Researcher: Which surface does this 77-residue minibinder cover? Its target is a MobA-like NTP transferase domain-containing protein from Chloroflexota.

Target: MTKINFTSGIILSGGKSQRMNYPKAMLSWGDSILINYQIISLFNAGCSEVVVVTGKDHEVISKNIIKNNNLKLVYNSSYEKGKTTSIKSGLEKVSDISDTIMIIAVDQPRPPHIIKKLIEFHNNNNFDITYPIYKKRGGHPLIFAKKMLPELLKISENKKGIREIFNNQNFTHGKLDFASMIVRVDINTIEDYERAKLDFDNIEEISIE

Starting binder: MKEEIIKEILEVIDDPALKKLFKEIAEESKDAEELMFWIFIFAGGFPAIREKGIEVGKKYFKGFDEEKFLKKFRRRR

Backbone model:
């Protein structure tokens, strides 16, 4: 029997955009908006399903998000209580047949080939936790084996969320080194957005085979 | 000038949720230059907004060019 790896990607889009008075999901990105780019990037990278978790800007996101039978849209009414509530909301909608869970924020755009390499690296090495690094610093997305689901469901804001899991020495970590800073790009301000667009376009042109 | 630009852009937005978002951002814009910057933030995902944005840019700004305008605004930020 051929093993089929079912990867579920969770895109977190529920946070407050306090430093950017504009919903990050709605930022223009290429010929699209950022949330739709992220969804397509995850599918093209090999995700079997995508779960988008919204909060503050649910109404405008839900009306402008692409339609796909393998896309689930989840509103987290507790989004103001912290990022861990959004992660848990997404985890609750992950398919029971999922083998691999990926978590990424909407403000962390990644080209599909980066994500695909990470998924392949994770699956080929049977790591518990996999993530990219650039110059020894960790990036995103974060990839988890299915066995990590109970630990992910236990995270809390007062224990620093996902960082709590990284302190556990019983889990194996896969760290994939990239020559590009793109794995550490986050968009928090309009200045970040303008800089990221320029850097992202240059990296896409150079990195495409 | 700002108010006229807002009115023209709203005419090409069909989605009520997107209209609401644009109105909120437009009302908070300091001036017409900042408003035009936000219009082009929308433009990449919505061709009709981009086309209208270029049209109103040419109408209300002497010598308007999208790339030059965005470079000028970026330097001020």
């Amino acid at each position: 029997m051929t093993k089929i790896n079912f990867t579920s990607g969770i895109i977190l889009s529920g946070g407050k955009s306090q430093r950017m008075n504009y919903p990050k999901a709605m930022l223009s990105w290429g010929d699209s908006i950022l949330i739709n780019y992220q969804i397509i990037s995850l599918f093209n990278a090999g995700c079997s399903e995508v779960v988008v978790v919204t909060g503050k800007d649910h109404e405008v996101i839900s009306k402008n998000i692409i339609k796909n039978n393998n896309l689930k849209l989840v509103y987290n009414s507790s989004y103001e209580k912290g990022k861990t509530t959004s992660i848990k909301s997404g985890l609750e909608k992950v398919s029971d047949i999922s083998d691999t869970i990926m978590i990424i924020a909407v403000d962390q755009p990644r080209p599909p080939h980066i994500i695909k390499k990470l998924i392949e690296f994770h699956n080929n090495n049977n790591f518990d936790i996999t993530y990219p690094i650039y110059k020894k610093r960790g990036g995103h997305p974060l990839i988890f084996a299915k066995k990590m689901l109970p630990e992910l469901l236990k995270i809390s804001e007062n224990k620093k969320g996902i960082r709590e899991i990284f302190n556990n020495q019983n889990f194996t970590h896969g760290k994939l080194d990239f020559a590009s800073m793109i794995v550490r790009v986050d968009i928090n301000t309009i200045e970040d957005y303008e800089r990221a667009k320029l850097d992202f376009d240059n990296i896409e042109e150079i990195s495409i085979e | 000038m700002k108010e006229e630009i807002i009115k023209e852009i709203l005419e090409v937005i069909d989605d009520p949720a997107l209209k609401k978002l644009f109105k909120e951002i437009a009302e908070e814009s300091k001036d017409a230059e900042e408003l035009m910057f936000w219009i082009f933030i929308f433009a990449g995902g919505f061709p009709a907004i981009r086309e209208k944005g270029i049209e109103v840019g040419k109408k209300y700004f002497k010598g308007f060019d999208e790339e030059k305008f965005l470079k000028k605004f970026r330097r001020r930020r």

Modeller: A patch of loops and helices, where the target's M20, Y22, P23, M26, L27, V60 and I190 offer nonpolar surface among polar residues such as S28, D57, K63 and E194. All structures and binding effects here are computed from modelled interfaces, not measured.

Researcher: Explain what L21K/R77Y does to binding in the first round.

Modeller: It is predicted to impair binding. Binder position 21 lies in helix 2 and position 77 ends the chain. Neither the start nor this variant can be placed reliably on the target, so contacts offer no explanation. The start remains the incumbent, the design to beat.

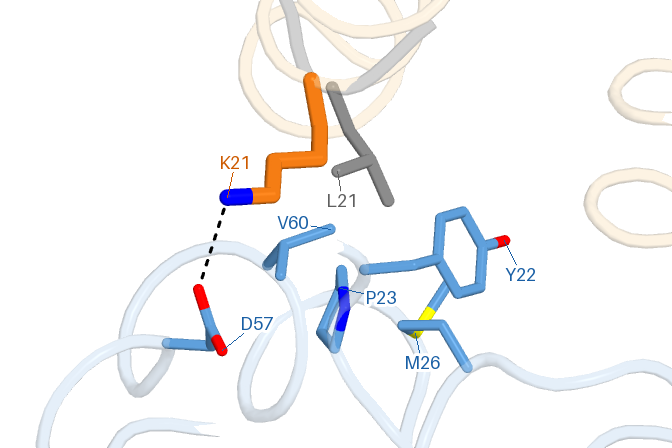
L21K near target Y22, P23 and D57, with the old side chain gray, the new one orange and target residues blue. Only one of the repeated predictions is pictured each time, with dashes for its possible hydrogen bonds; the text counts only contacts that most of the models share.

Researcher: Tell me if L21Y compromises binding.

Modeller: It doesn't; predicted binding strengthens, making this the incumbent. The binder now adopts a defined position, with Y21 resting against target Y22 and P23 and hydrogen bonding to D57. Tyrosine plausibly suits this spot by offering a ring to the two rings and a hydroxyl to the carboxylate.

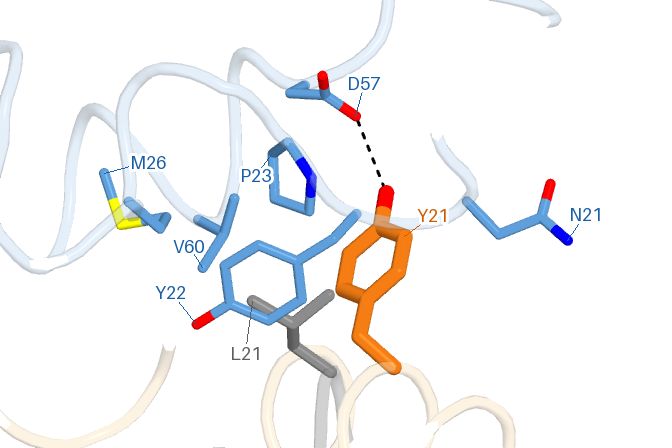
L21Y beside target Y22, P23 and D57.

Researcher: Does D15Q/G44H reduce affinity for the target?

Modeller: Yes, predicted affinity falls sharply. Both are loop positions: the incumbent's D15 forms a salt bridge with target K63, while G44 grazes target S28. The variant has no dependable placement. Losing the charge or crowding the glycine site could each be responsible.

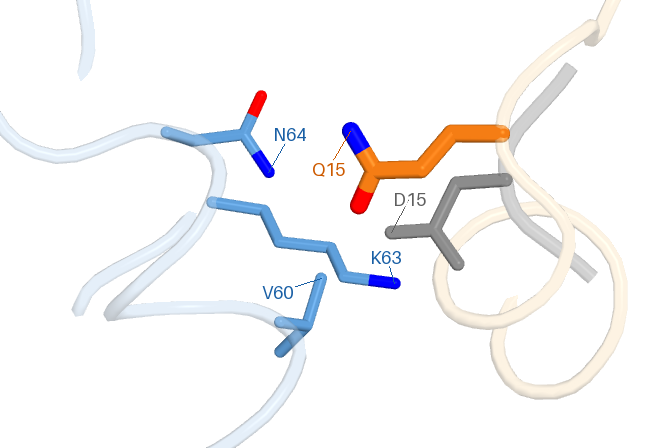
D15Q with target V60, K63 and N64.

Researcher: Is F42Y likely to strengthen binding?

Modeller: Yes, the predicted gain is large, and it joins the incumbent. In helix 3, F42 lies against target Y22 and L27, with a backbone hydrogen bond to Y22. Y42 keeps these and adds M20 and I190. Binder I41 also meets I190 as W38 leaves it. Fuller packing across this patch probably accounts for the gain.

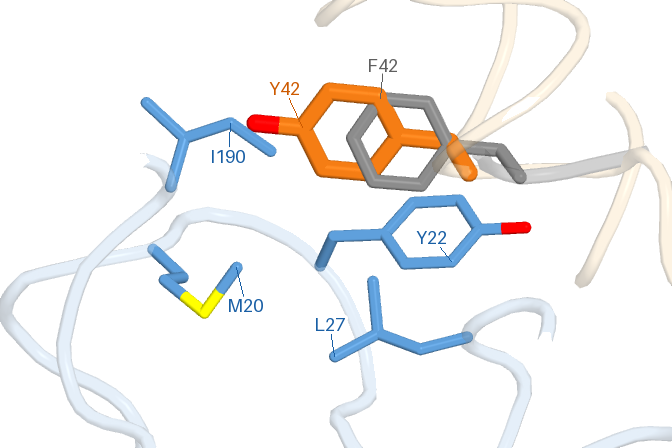
F42Y among target M20, Y22, L27 and I190.

Researcher: Would you expect A17E/M36F to destabilise the complex?

Modeller: Yes, I expect a much less stable complex. In helix 2, A17 only brushes target V60, whereas E17 presses against it. Position 36, in helix 3, has no consistent target contact either way, and binder L18 loses target M26. A charge against valine may be costly, but an effect of F36 on the binder's fold is also possible.

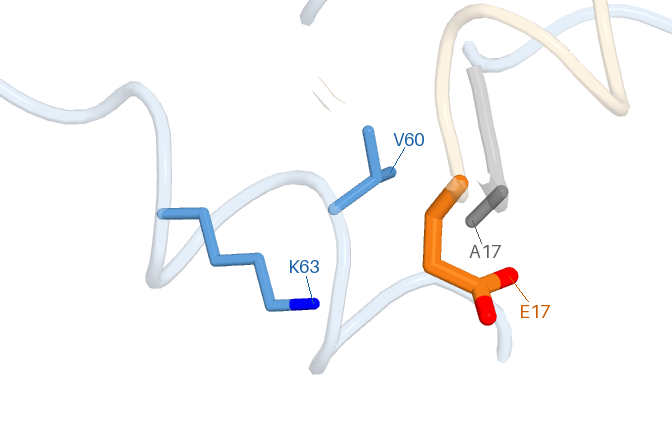
A17E near target V60 and K63.

Researcher: Explain what F37Y/F40I does to binding.

Modeller: It greatly impairs modelled binding. Both sit in helix 3. Y37 keeps the phenylalanine's contact with target E194, adds a hydrogen bond to it and reaches I190. However, the backbone hydrogen bond between binder F40 and target S28 gives way to a glancing contact, and binder L18 loses M26. The losses may outweigh the gains, though this round cannot separate the mutations.

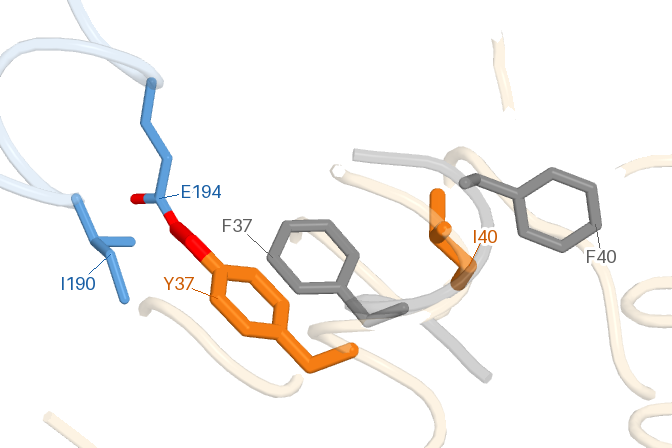
F37Y/F40I with target I190 and E194.

Researcher: Tell me if I41W compromises binding.

Modeller: Yes, predicted binding is badly compromised. Like isoleucine at this helix 3 position, tryptophan bonds backbone to backbone with target S28 and contacts I190 and Y193. It even adds a hydrogen bond to E194. Elsewhere, binder L18 and Y21 lose target Y22, and L18 loses M26, while new contacts form, including Y21 with target V60. The bulky ring may shift how helix 2 sits.

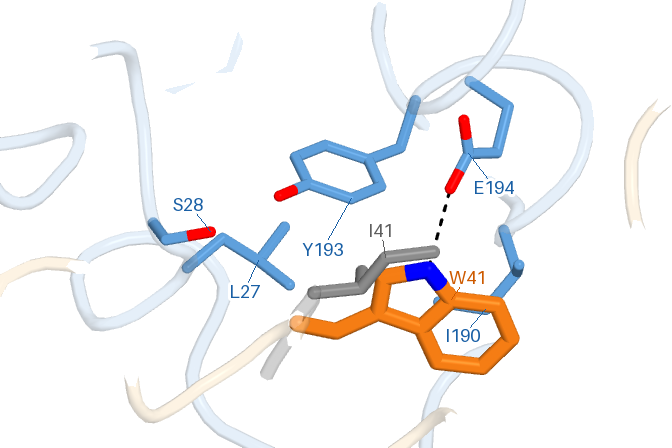
I41W among target S28, I190, Y193 and E194.

Researcher: Does Y21W reduce affinity?

Modeller: Yes, computed affinity drops steeply. W21 keeps target P23 and reaches M26 and V60, but gives up Y22 and the hydrogen bond to D57. Binder L18 loses Y22 and M26, and binder F40 loses its bond to S28. The larger ring apparently reseats the binder less favorably.

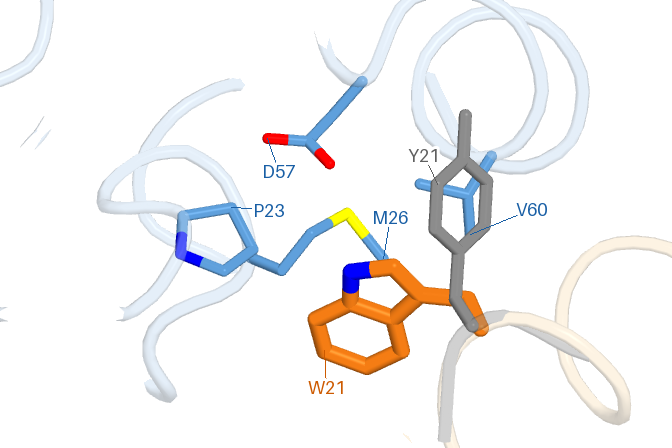
Y21W with target P23, M26, D57 and V60, the old binder overlaid on the new pose.

Researcher: Is F37Y/K62P likely to strengthen binding?

Modeller: No, it is predicted to weaken it greatly. Y37 again gains target I190 and a hydrogen bond to E194, while binder loop position 62 has no lasting target contact before or after. Binder Y42 loses I190, and L18 loses target Y22 and M26. Proline might distort the loop, but neither mutation is tested alone.

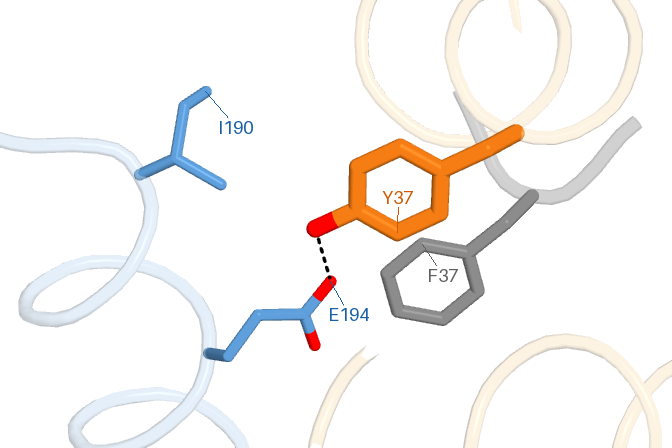
F37Y beside target I190 and E194.

Researcher: Would you expect Y21S to destabilise the complex?

Modeller: Yes, severe destabilisation is expected. Where tyrosine engages target Y22, P23 and D57, serine leaves the binder without a reliable placement. It keeps a hydroxyl but presumably lacks the reach and packing surface.

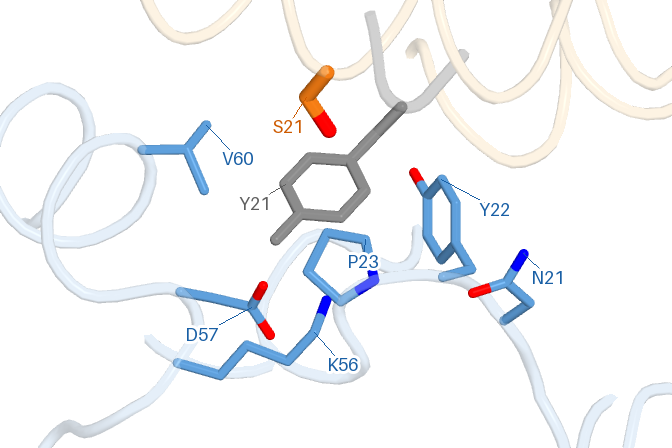
Y21S near target Y22, P23 and D57.

Researcher: Explain what F37Y/F46L does to binding.

Modeller: It enhances predicted binding, and both mutations enter the incumbent. Y37 adds its hydrogen bond to target E194, and loop residue L46 covers target M26, I33 and N64 just as F46 does. The bond or a better leucine fit could be responsible, although F37Y also appears in two losing pairs. Binder R77 loses a salt bridge to target E191, and L18 again loses M26, so that recurring loss need not spoil a design.

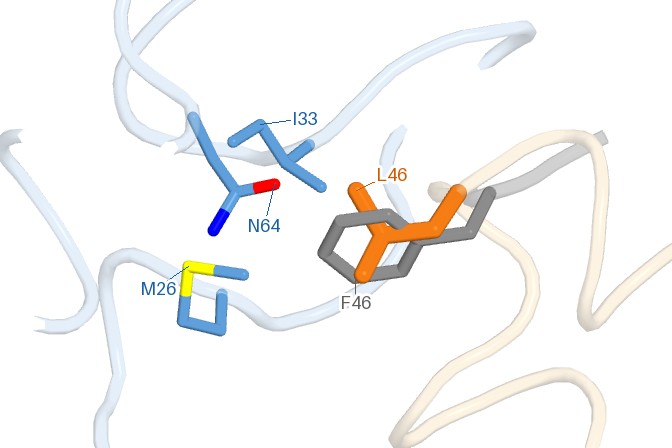
F46L against target M26, I33 and N64.

Researcher: Tell me if Y21L/Y42F compromises binding.

Modeller: Yes, restoring these starting residues compromises modelled binding. L21 still touches target Y22 and P23 but cannot hydrogen bond to D57. F42 contacts target M20, Y22, M26 and L27, losing I190 and the backbone bond to Y22. This agrees with the earlier gains from each tyrosine.

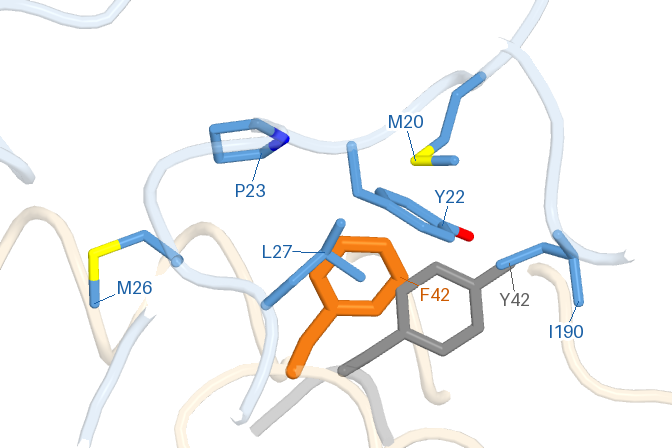
Y42F among target M20, Y22, M26, L27 and I190.

Researcher: Does Y42L reduce affinity?

Modeller: Yes, predicted affinity decreases greatly. Leucine retains the packing and backbone bond with target Y22 but loses L27 and I190. It seems too short to span the patch.

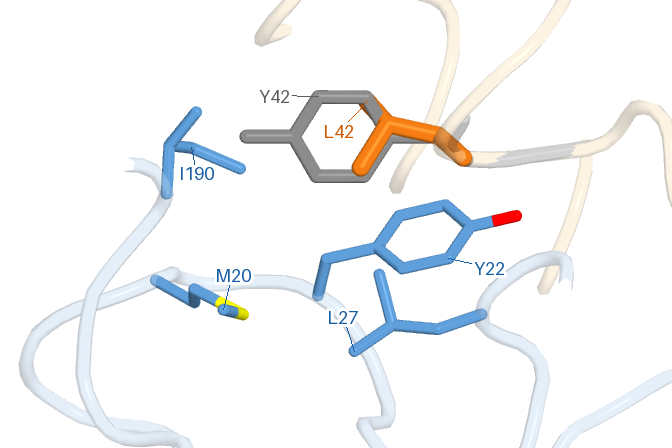
Y42L with target Y22, L27 and I190.

Researcher: Is Y42I likely to strengthen binding?

Modeller: No, much weaker binding is expected. Isoleucine touches target Y22 and L27 and trades the backbone bond to Y22 for one to S28, but misses I190. A branched aliphatic side chain appears to be a poor substitute for the long, flat tyrosine.

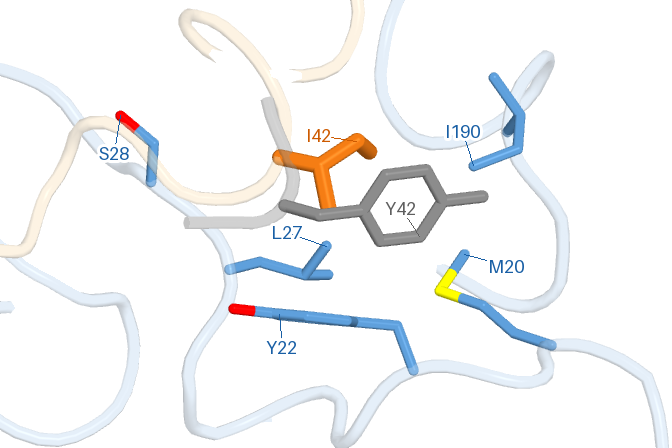
Y42I with target Y22, L27, S28 and I190.

Researcher: Would you expect Y21K/Y42F to destabilise the complex?

Modeller: Yes, the modelled complex is far less stable. K21 keeps target P23, loses Y22 and the D57 bond, and brings a positive charge near target K56. F42 here preserves the tyrosine's contacts, including I190. Since Y21L/Y42F suffers less, lysine probably causes the extra damage through repulsion and poorer packing.

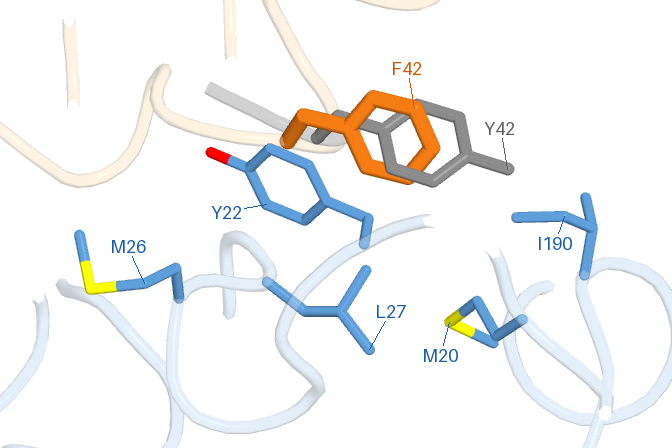
Y42F beside target Y22, L27 and I190.

Researcher: Explain what D15W/Y21S does to binding.

Modeller: It severely impairs predicted binding. W15 keeps target V60 and adds N64, but forfeits the salt bridge to K63. S21 touches only target Y22, without P23 or D57. Y21S is already damaging alone, so the tryptophan's share is unclear.

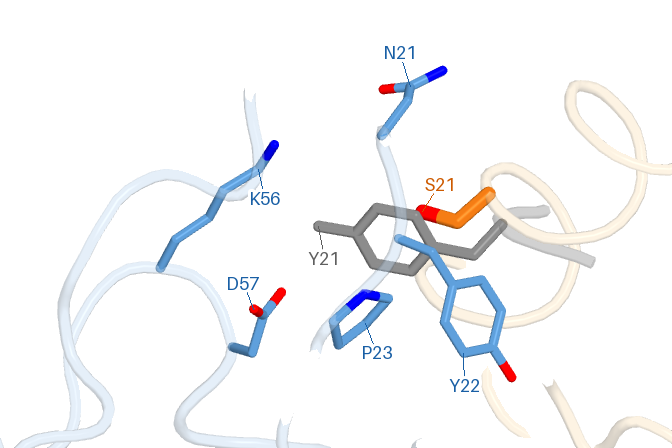
Y21S near target Y22, P23, K56 and D57.

Researcher: Tell me if I25M/I41V compromises binding.

Modeller: It doesn't; computed binding strengthens, and the incumbent takes both. In helix 2, M25 lies against target Y22 as I25 does. V41 preserves the backbone bond to target S28 and the packing with I190 and Y193. With the partners unchanged, the contacts don't explain the gain, and neither mutation can take sole credit.

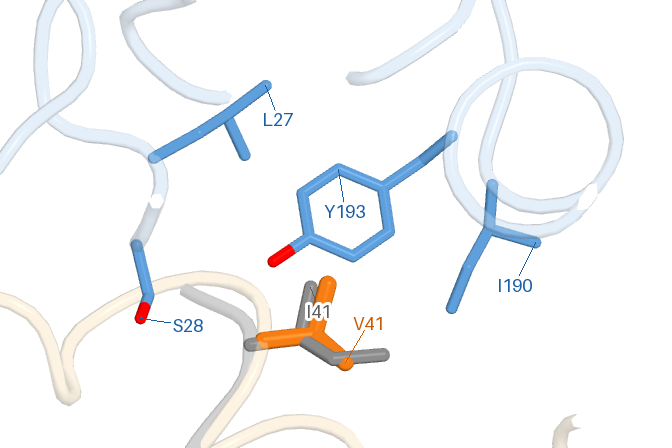
I41V among target L27, S28, I190 and Y193.

Researcher: Which design comes out best overall?

Modeller: The one carrying L21Y/I25M/F37Y/I41V/F42Y/F46L. It has a confidently modelled interface and is predicted to bind far better than the start.

Final binder: MKEEIIKEILEVIDDPALKKYFKEMAEESKDAEELMYWIFVYAGGLPAIREKGIEVGKKYFKGFDEEKFLKKFRRRR

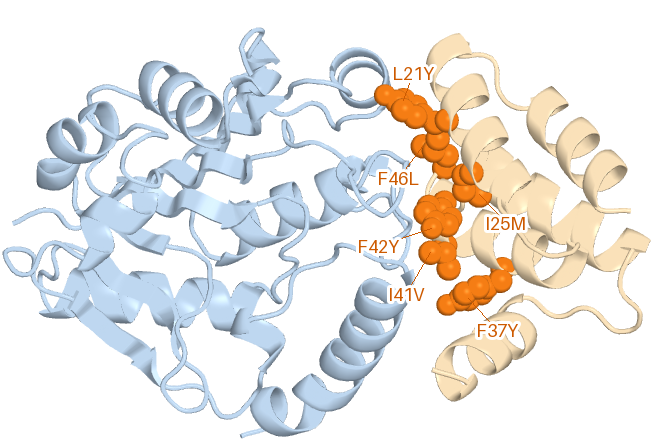
The whole final complex, with the target pale blue, the binder pale orange and side chains that differ from the start as orange spheres.

Researcher: What does this target want from a binder?

Modeller: The predictions most clearly favor tyrosines at binder positions 21 and 42, each supported by a single mutation. The first packs with target Y22 and P23 while bonding to D57, and the second spans target M20, Y22, L27 and I190.

On the weaker evidence of paired mutations, they favor methionine at 25 against target Y22, tyrosine at 37 bonding to E194, a compact valine at 41 against I190 and Y193, and leucine at 46 over M26, I33 and N64. The favored designs also keep binder D15 paired with target K63, and the backbone at 41 bonded to target S28.

They disfavor tryptophan at 21 or 41, serine or lysine at 21, and leucine or isoleucine at 42. An added contact is no guarantee of better predicted binding, so judge each mutation by what happens across the whole interface.